# Computed binding of antibody Fv variants to ribosome-binding factor A

The target is ribosome-binding factor A from a Chloroflexota bacterium; the binder is an antibody Fv with two chains, VH and VL. Residues are numbered sequentially along each chain.

Target sequence: MATYRRERANSFIKEQITLLMQNVVRDLRVNALTVTEVDLTLDRRIARIYVTSYSGEDVLRDGLEGLESAKGVLRKQLSQLLHWRFTPYLEFHPDRSWEYGAHMDALFEQIAAEENERGGSQDEDTADDRDDQFG

Starting Fv: VH: EVQLVESGGGLVQPGGSLRLSCAASGFDLFRYIIHWVRQAPGKGLEWVASILEILDSTYYADSVKGRFTISADTSKNTAYLQMNSLRAEDTAVYYCARTFLPALAYWGQGTLVTVSS VL: DIQMTQSPSSLSASVGDRVTITCRASQRVSDLPSFAWYQQKPGKAPKLLIYSDDNLFSGVPSRFSGSRSGTDFTLTISSLQPEDFATYYCQQTRAGGPITFGQGTKVEIK

Predicted complex (target, then binder):
């Protein structure tokens, strides 16, 4: 019951946010993004919106900056579509699920190789300020 | 492609009832807000009621609350406005409309309801 | 409870004139991001012209434009055409509130 109602809300918000990004937000960086998932918190105070770009990491990062600057307009527009007494705050997150898996596989192989050789390592995945923001 | 067709209007006595239908095509009525908006002869537009089935949400103008009921049958892709305890001031052309974002981009042709003795 | 007041209530203008219609909200509506404009000809349903303050709806001629300044929302027709004879309505929706239309502005071609 709660999962069913939440899935309906997620689906509605995903569709409406996609239309808003295409028709109301005029930032071309935003137009390059695809919404992959919406995850409304159980208390409905936050809608987590996951986005990707098939044009590469730089496009995704620039698009997320565009979304942050448009966050207020997007939330206000969404409030008129939901008609809820409280409109969720919007959080924008990169969807790197396939890249995350490949990165973790490569990291595990690197760790295993270092344990065999006792060689030093570089921790470059946490220094990538763009990748660490995945929520 | 997106079309809305209202029906069910007619002449009715004060205190009577009518049910209006809004048949939708080219989109899934379940997923969009549907509004009823009326226009009395020679007057402006007045919002009446709204439904958003996917969120189980209905809303009514104060002037019709308690007398009108908005509903939908998603298997028929049709919205309804049940109008009870009709009054002369309910005389109007009744439109159904679907949103594009919050704006009302798609309208039916309207159906006339006349409440007169 | 926000009321929308359109100005003027009617006007007459010649083909080619610049026409401006203003819609004013009765209260400051800082939490309301979008107004819309509709055109209605006699015997027809309204047609959407402008959504989200200044976005032109698909198929609407570019001579129509919208703008917003505080509580004032303006529709401009840059060069009036004979087919623009109609009544124009503004509309706003606030968060958690009803849809509100202005009372209408009738535009007559001289």
């Amino acid at each position: 019951m709660a999962t069913y109602r939440r899935e309906r809300a997620n689906s509605f918000i995903k569709e409406q946010i996609t239309l808003l990004m295409q028709n109301v937000v005029r930032d071309l960086r935003v137009n390059a993004l695809t919404v992959t998932e919406v995850d409304l918190t159980l208390d409905r105070r936050i809608a987590r919106i996951y986005v990707t770009s098939y044009s590469g990491e730089d496009v995704l990062r620039d698009g997320l900056e565009g979304l942050e600057s448009a966050k207020g307009v997007l939330r206000k527009q969404l409030s008129q579509l939901l008609h809820w007494r409280f409109t969720p705050y919007l959080e924008f997150h990169p969807d790197r699920s396939w890249e995350y898996g490949a990165h973790m596989d490569a990291l595990f192989e690197q760790i295993a190789a270092e344990e065999n050789e006792r060689g030093g390592s570089q921790d470059e995945d946490t220094a990538d300020d763009r990748d660490d923001q995945f929520g | 492609e997106v079309q809305l067709v209202e029906s069910g209007g007619g002449l009715v006595q004060p205190g009577g009832s009518l049910r209006l239908s809004c048949a939708a095509s080219g989109f899934d009525l379940f997923r969009y807000i549907i509004h009823w908006v009326r226009q009395a002869p020679g007057k402006g537009l007045e919002w009446v009621a709204s439904i958003l089935e996917i969120l189980d949400s209905t809303y009514y103008a104060d002037s019709v609350k308690g007398r009108f009921t908005i509903s939908a049958d998603t298997s028929k892709n049709t919205a309804y406005l049940q109008m009870n305890s009709l009054r002369a001031e309910d005389t109007a052309v009744y439109y159904c409309a679907r949103t594009f974002l919050p704006a009302l981009a798609y309208w039916g042709q309207g159906t006339l309801v006349t409440v007169s003795s | 409870d926000i009321q929308m007041t359109q100005s003027p209530s009617s006007l007459s203008a010649s083909v080619g004139d610049r026409v401006t219609i203003t819609c004013r909200a009765s209260q400051r509506v800082s939490d309301l991001p979008s107004f819309a404009w509709y055109q209605q000809k006699p015997g027809k349903a309204p047609k959407l012209l402008i959504y989200s303050d200044d976005n032109l709806f698909s198929g609407v001629p570019s001579r129509f434009s919208g703008s917003r300044s505080g509580t004032d929302f303006t529709l401009t027709i840059s060069s009036l055409q004979p087919e623009d004879f109609a009544t124009y309505y503004c509309q706003q929706t606030r968060a958690g509130g009803p849809i509100t239309f202005g009372q209408g502005t009738k535009v007559e071609i001289k």

Structures and effects alike are computed, not measured: each reported effect rests on how a structure prediction model scores the interface.

## Round 1: VH F30D + VL L32R + VL Y51M + VL T93A

The starting design is the first incumbent. In it, VH F30 packs on target R8, and VL L32 only grazes target Q80. The VL Y51 side chain hydrogen-bonds to the backbone of target N23 and packs on that residue, while VL T93 packs on Q80.

Scored together, the four replacements earn a predicted verdict of large loss, and the incumbent stays. The model no longer places the binder reliably, so no new contacts can be read. One plausible contributor is M51, whose side chain cannot replace tyrosine's hydrogen bond, but the round does not separate the four.

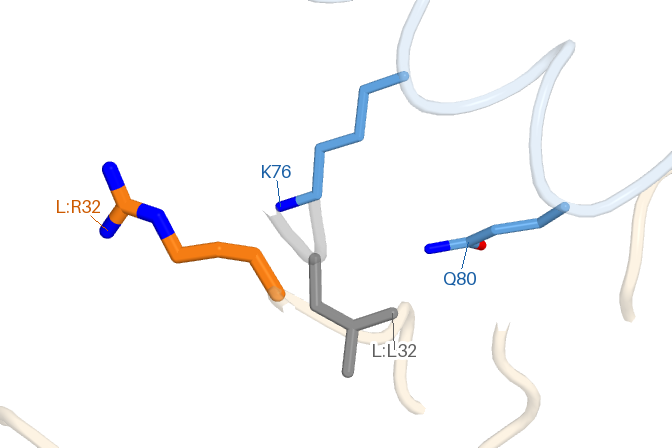
Close-up of VL L32R with target K76 and Q80; the old side chain is gray, the new one orange and the target's residues blue. Only one of the repeated predictions is pictured each time, with dashes for its possible hydrogen bonds; the discussion ignores those that don't recur across predictions.

## Round 2: VH L104P + VL L32M

VH L104 has no lasting contact with the target, and VL L32 makes only marginal contact with Q80.

With both replacements in place, the binder is predicted to bind the target far more readily than the incumbent, and both are carried forward. P104 still makes no lasting contact. M32 gains a hydrogen bond from its backbone to target K76. That single bond hardly accounts for so large a change, and the credit cannot be divided between the two.

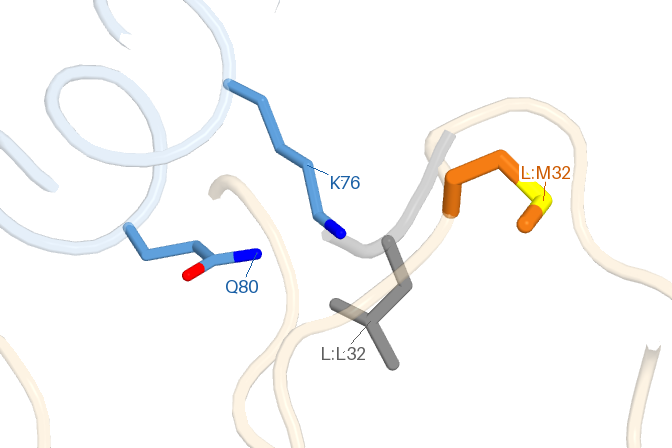
Close-up of VL L32M with target K76 and Q80.

## Round 3: VL P33S + VL N55F

The backbone of VL P33 hydrogen-bonds to target K76. VL N55 hydrogen-bonds to target R26.

The predicted call on this pair is enhanced binding, by a plain margin, and both replacements join the incumbent. S33 keeps the backbone bond to K76. F55 gives up the hydrogen bond but packs on target N23, V24 and R26. Elsewhere, VL M32 and G96 gain backbone hydrogen bonds to Q80 and H83, and Y51 now packs on V24. The broader aromatic surface of F55 may help, though S33 arrives with it.

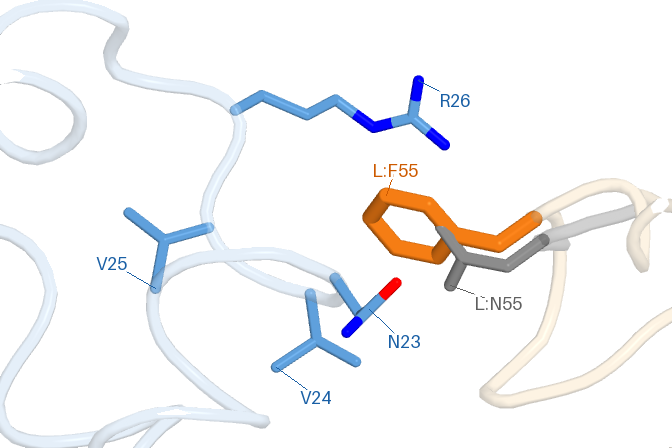
Close-up of VL N55F with target N23, V24, V25 and R26.

## Round 4: VH R31K + VL S33D + VL S34T + VL Y51K

VH R31 hydrogen-bonds to target S11 and forms a salt bridge with target E15. On VL, the S33 backbone bonds to K76, S34 hydrogen-bonds to Q77 and Q80, and Y51 holds the N23 backbone while packing on N23 and V24.

Predicted affinity after these replacements stands far below that of the incumbent, which is retained. The modelled complex is too uncertain to show what the new side chains touch. K31 keeps its positive charge, whereas K51 loses the aromatic ring that lay against N23 and V24; that loss may contribute, but four changes are mixed here.

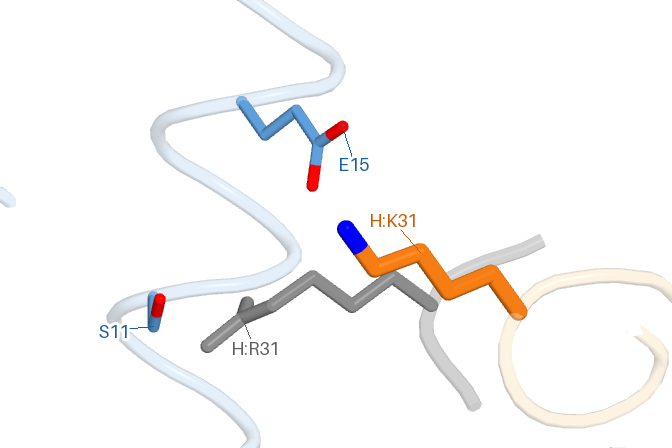
Close-up of VH R31K with target S11 and E15.

## Round 5: VH Y32H + VL S34T + VL A95P + VL P98L

VH Y32 and VL P98 have no lasting target contact in the incumbent. VL S34 hydrogen-bonds to Q77 and Q80, and VL A95 just brushes S79 and Q80.

The combination is predicted to strengthen binding to the target plainly, and all four replacements are kept. T34 retains the bond to Q80, loses the one to Q77, and packs on K76 and Q80, where its extra methyl may add useful surface. H32, P95 and L98 leave their local contacts much as they were. Elsewhere, VH L55 now packs on R8, VH L101 packs on N23, and the VL D31 backbone bonds to K76. No single replacement can claim the gain.

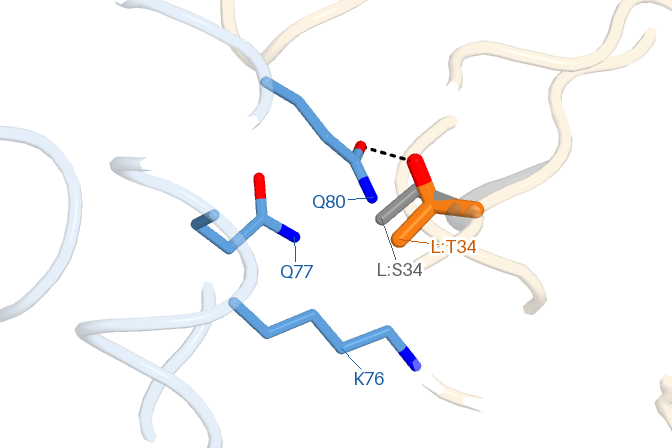
Close-up of VL S34T with target K76, Q77 and Q80.

## Round 6: VH F100N + VL Y51S

VH F100 packs on N23. VL Y51 hydrogen-bonds to the N23 backbone and packs on V24.

When both replacements are applied, contact with the target should weaken severely, according to the prediction, so the incumbent is unchanged. Neither N100 nor S51 keeps a lasting contact. VH I33 and Y59 gain contacts with H83, but VH L55 loses R8, VH L101 loses L19 and the VL D31 backbone loses K76. Swapping two large aromatics for small polar side chains probably strips too much surface from around N23, although the pair is tested only together.

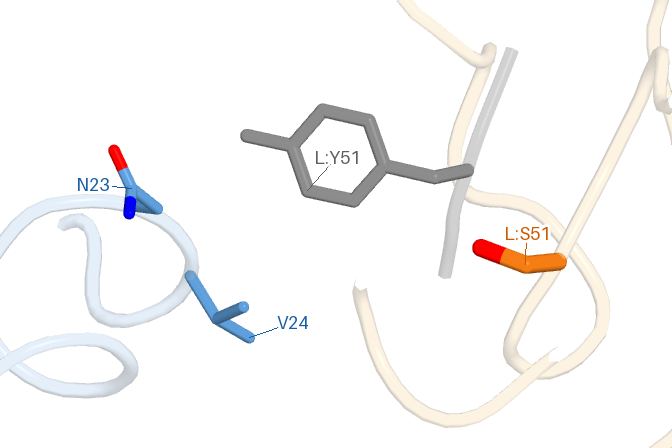
Close-up of VL Y51S with target N23 and V24.

## Round 7: VH S57Q + VL D31Y

VH S57 lies at the edge of H83, and the VL D31 backbone hydrogen-bonds to K76.

Scored as a pair, these replacements draw a predicted verdict of neutral, and neither is adopted. Q57 packs on H83, hydrogen-bonds to its backbone and also bonds to target W84. Y31 keeps the bond to K76, as might be expected when the backbone makes it. Why the added Q57 contacts bring no predicted benefit is not clear from the structure.

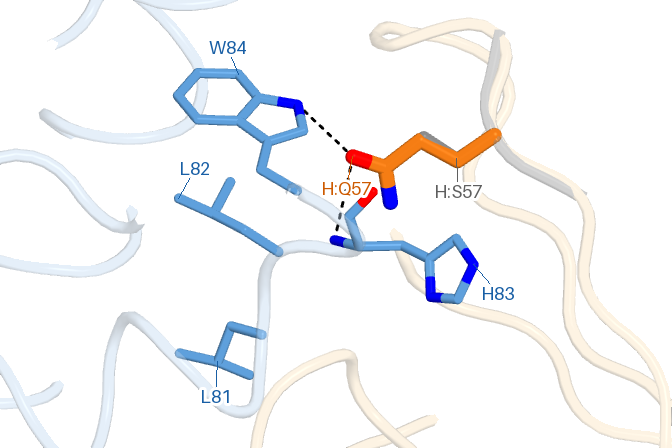
Close-up of VH S57Q with target L81, L82, H83 and W84.

## Round 8: VH P102T + VL M32S + VL T34S + VL P95A

VH P102 packs on Q80 and L81. VL M32 packs on K76 and bonds to Q80 through its backbone; VL T34 packs on K76 and Q80 and hydrogen-bonds to Q80. VL P95 has slight contact with S79 and Q80.

With these four, the binder is predicted to bind the target about as before, and the incumbent remains. T102 also reaches Q77. S32 keeps only its backbone bond, S34 bonds to Q77 and Q80, and A95 changes little. Some packing by VH L55, VH L101 and VL Y51 disappears. Retained polar contacts may offset the lost packing.

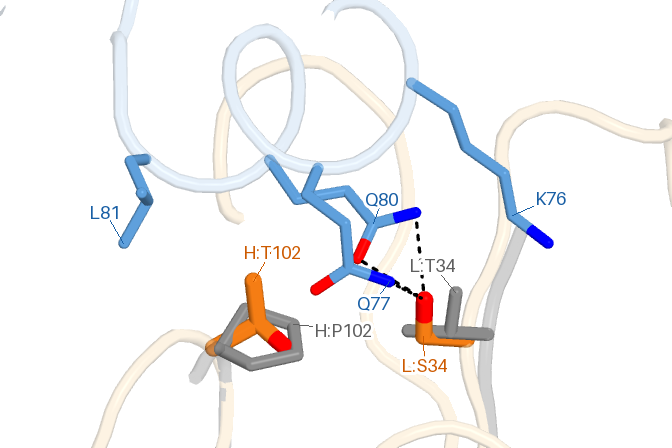
Close-up of VL T34S and VH P102T with target K76, Q77, Q80 and L81.

## Round 9: VH L52K + VH L55F + VH D56W + VL S52L

VH L52 packs on target F12, and VH L55 packs on R8, A9, F12 and W84. VH D56 sits at the margin of R5 and R8, while VL S52 hydrogen-bonds to Q77.

The predicted call is sharply reduced binding, and none of the four is kept. No dependable arrangement emerges from which to read new contacts. K52 would place a charge where a greasy side chain met F12, a likely penalty, but the other three replacements may share the blame.

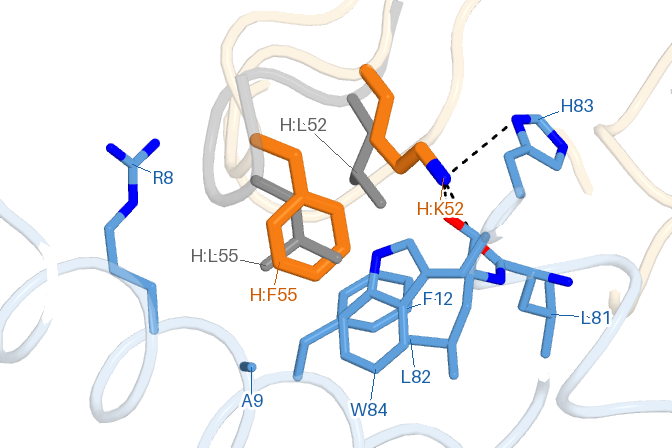
Close-up of VH L55F and VH L52K with target R8, A9, F12, L81, L82, H83 and W84.

## Round 10: VL D53Y + VL D54E

VL D53 lies near K76 with little direct contact, and VL D54 forms a salt bridge with R26.

Predicted affinity after the pair stands plainly below that of the incumbent, which holds its place. Y53 hydrogen-bonds to K76, and E54 preserves the salt bridge. However, VH L55 loses its packing on R8 and the VL G96 backbone loses its bond to H83. Removing a negative charge near K76 may also cost something.

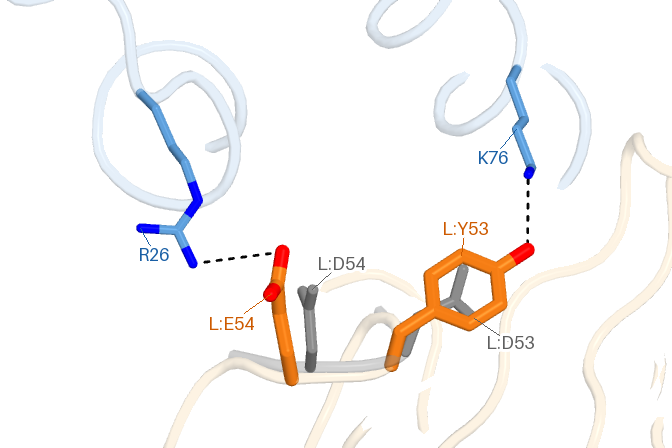
Close-up of VL D54E and VL D53Y with target R26 and K76.

## Round 11: VH D56E + VH P102T

VH D56 has only fringe contact with R5 and R8, and VH P102 packs on Q80 and L81.

The two replacements are predicted to leave binding essentially unchanged, and the incumbent stays. E56 reaches a salt bridge with R5; T102 packs on Q77, Q80 and L81 and hydrogen-bonds to Q80. The VL T93 backbone also bonds to Q80, but VH L55 loses R8 and VH L101 loses N23. These gains and losses may roughly cancel.

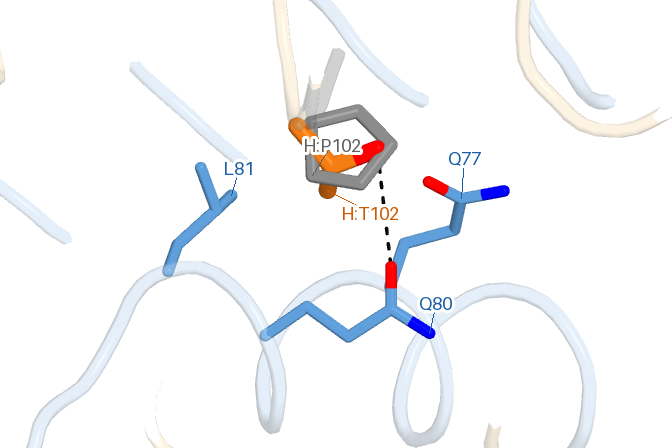
Close-up of VH P102T with target Q77, Q80 and L81.

## Round 12: VH T99S + VL S33R

VH T99 has faint contact with L81, and the VL S33 backbone hydrogen-bonds to K76.

When these replacements are applied, contact with the target should persist about unchanged, by the prediction; neither is carried forward. S99 makes no lasting contact, while R33 retains the backbone bond to K76. That bond does not depend on the side chain, which may explain why arginine is tolerated beside a lysine.

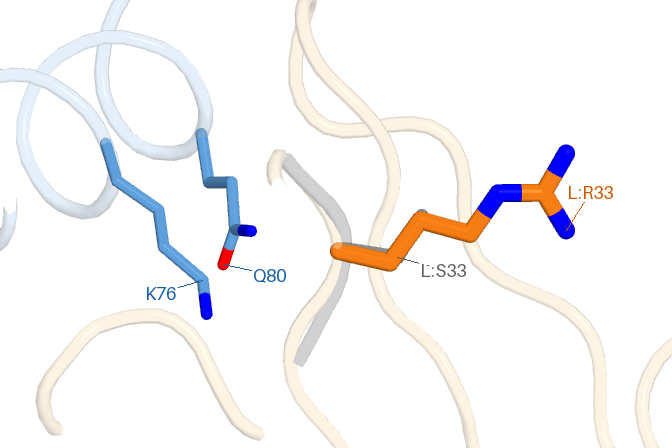
Close-up of VL S33R with target K76 and Q80.

## Round 13: VH T99G + VL T34V + VL Y51R + VL G96R

VH T99 skims L81. VL T34 packs on K76 and Q80 and hydrogen-bonds to Q80; VL Y51 bonds to the N23 backbone and packs on V24. The VL G96 backbone bonds to the S79 backbone and to H83.

Scored together, they receive a predicted verdict of plain loss, so the incumbent is kept. G99 makes no lasting contact, V34 loses its hydrogen bond, and R51 keeps the N23 bond. R96 packs on H83, W84 and R85 but loses both G96 bonds and brings like charge close to R85, a probable cost. The four effects remain entangled.

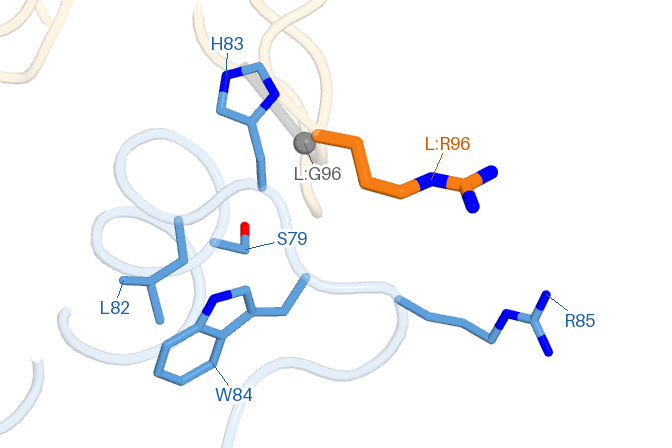
Close-up of VL G96R with target S79, L82, H83, W84 and R85.

## Round 14: VH P102T + VL M32D

VH P102 packs on Q80 and L81; VL M32 packs on K76 and bonds to Q80 through its backbone.

With this pair, the binder is predicted to bind about as readily as the incumbent, which is not replaced. T102 extends its packing to Q77, and D32 keeps the backbone bond but not the packing on K76. The preserved backbone bond may help D32 fit.

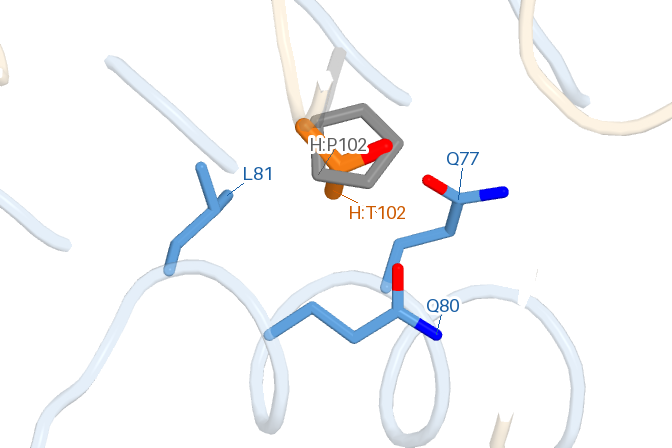
Close-up of VH P102T with target Q77, Q80 and L81.

## The overall best

The best design is the one reached in round 5, predicted to bind far better than the start. It carries VH Y32H + L104P and VL L32M + P33S + S34T + N55F + A95P + P98L.

Best Fv: VH: EVQLVESGGGLVQPGGSLRLSCAASGFDLFRHIIHWVRQAPGKGLEWVASILEILDSTYYADSVKGRFTISADTSKNTAYLQMNSLRAEDTAVYYCARTFLPAPAYWGQGTLVTVSS VL: DIQMTQSPSSLSASVGDRVTITCRASQRVSDMSTFAWYQQKPGKAPKLLIYSDDFLFSGVPSRFSGSRSGTDFTLTISSLQPEDFATYYCQQTRPGGLITFGQGTKVEIK

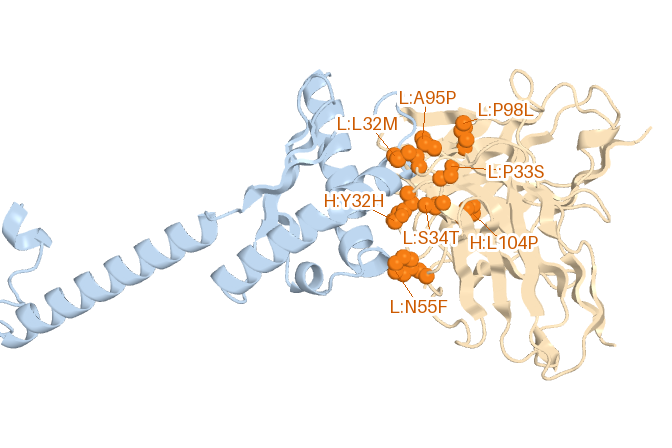
The whole final complex, with the target pale blue, the binder pale orange and the side chains that differ from the start shown as orange spheres.

## What this target wants from a binder

The predictions favor a greasy VH surface against the target's helices: L52, I54 and L55 around R8, A9 and F12, with I33 and L101 reaching L81 and L19, L20 and N23. Charge or added bulk at 52, 55 and 56 is a risk, though those changes are tested only together.

Around N23 and V24, they favor aromatic side chains at VH 100 and VL 51. Every round that replaces Y51 is predicted to lose, even with R51 keeping its hydrogen bond, but always alongside other changes. F55 in VL suits the neighboring surface.

Charges should complement the target: VH R31 pairs with E15, and an acid at VL 54 pairs with R26. Positive charge at VL 96, near R85, is best avoided, and G96 also supplies useful backbone bonds.

Along K76 to Q80, VL 31 to 33 bond through their backbones, so several side chains appear tolerable there. VL 34 seems to suit a small side chain that can hydrogen-bond. VH 102 accepts proline or threonine without a clear predicted difference. New contacts alone are no guarantee of a gain, as VH Q57 and E56 show.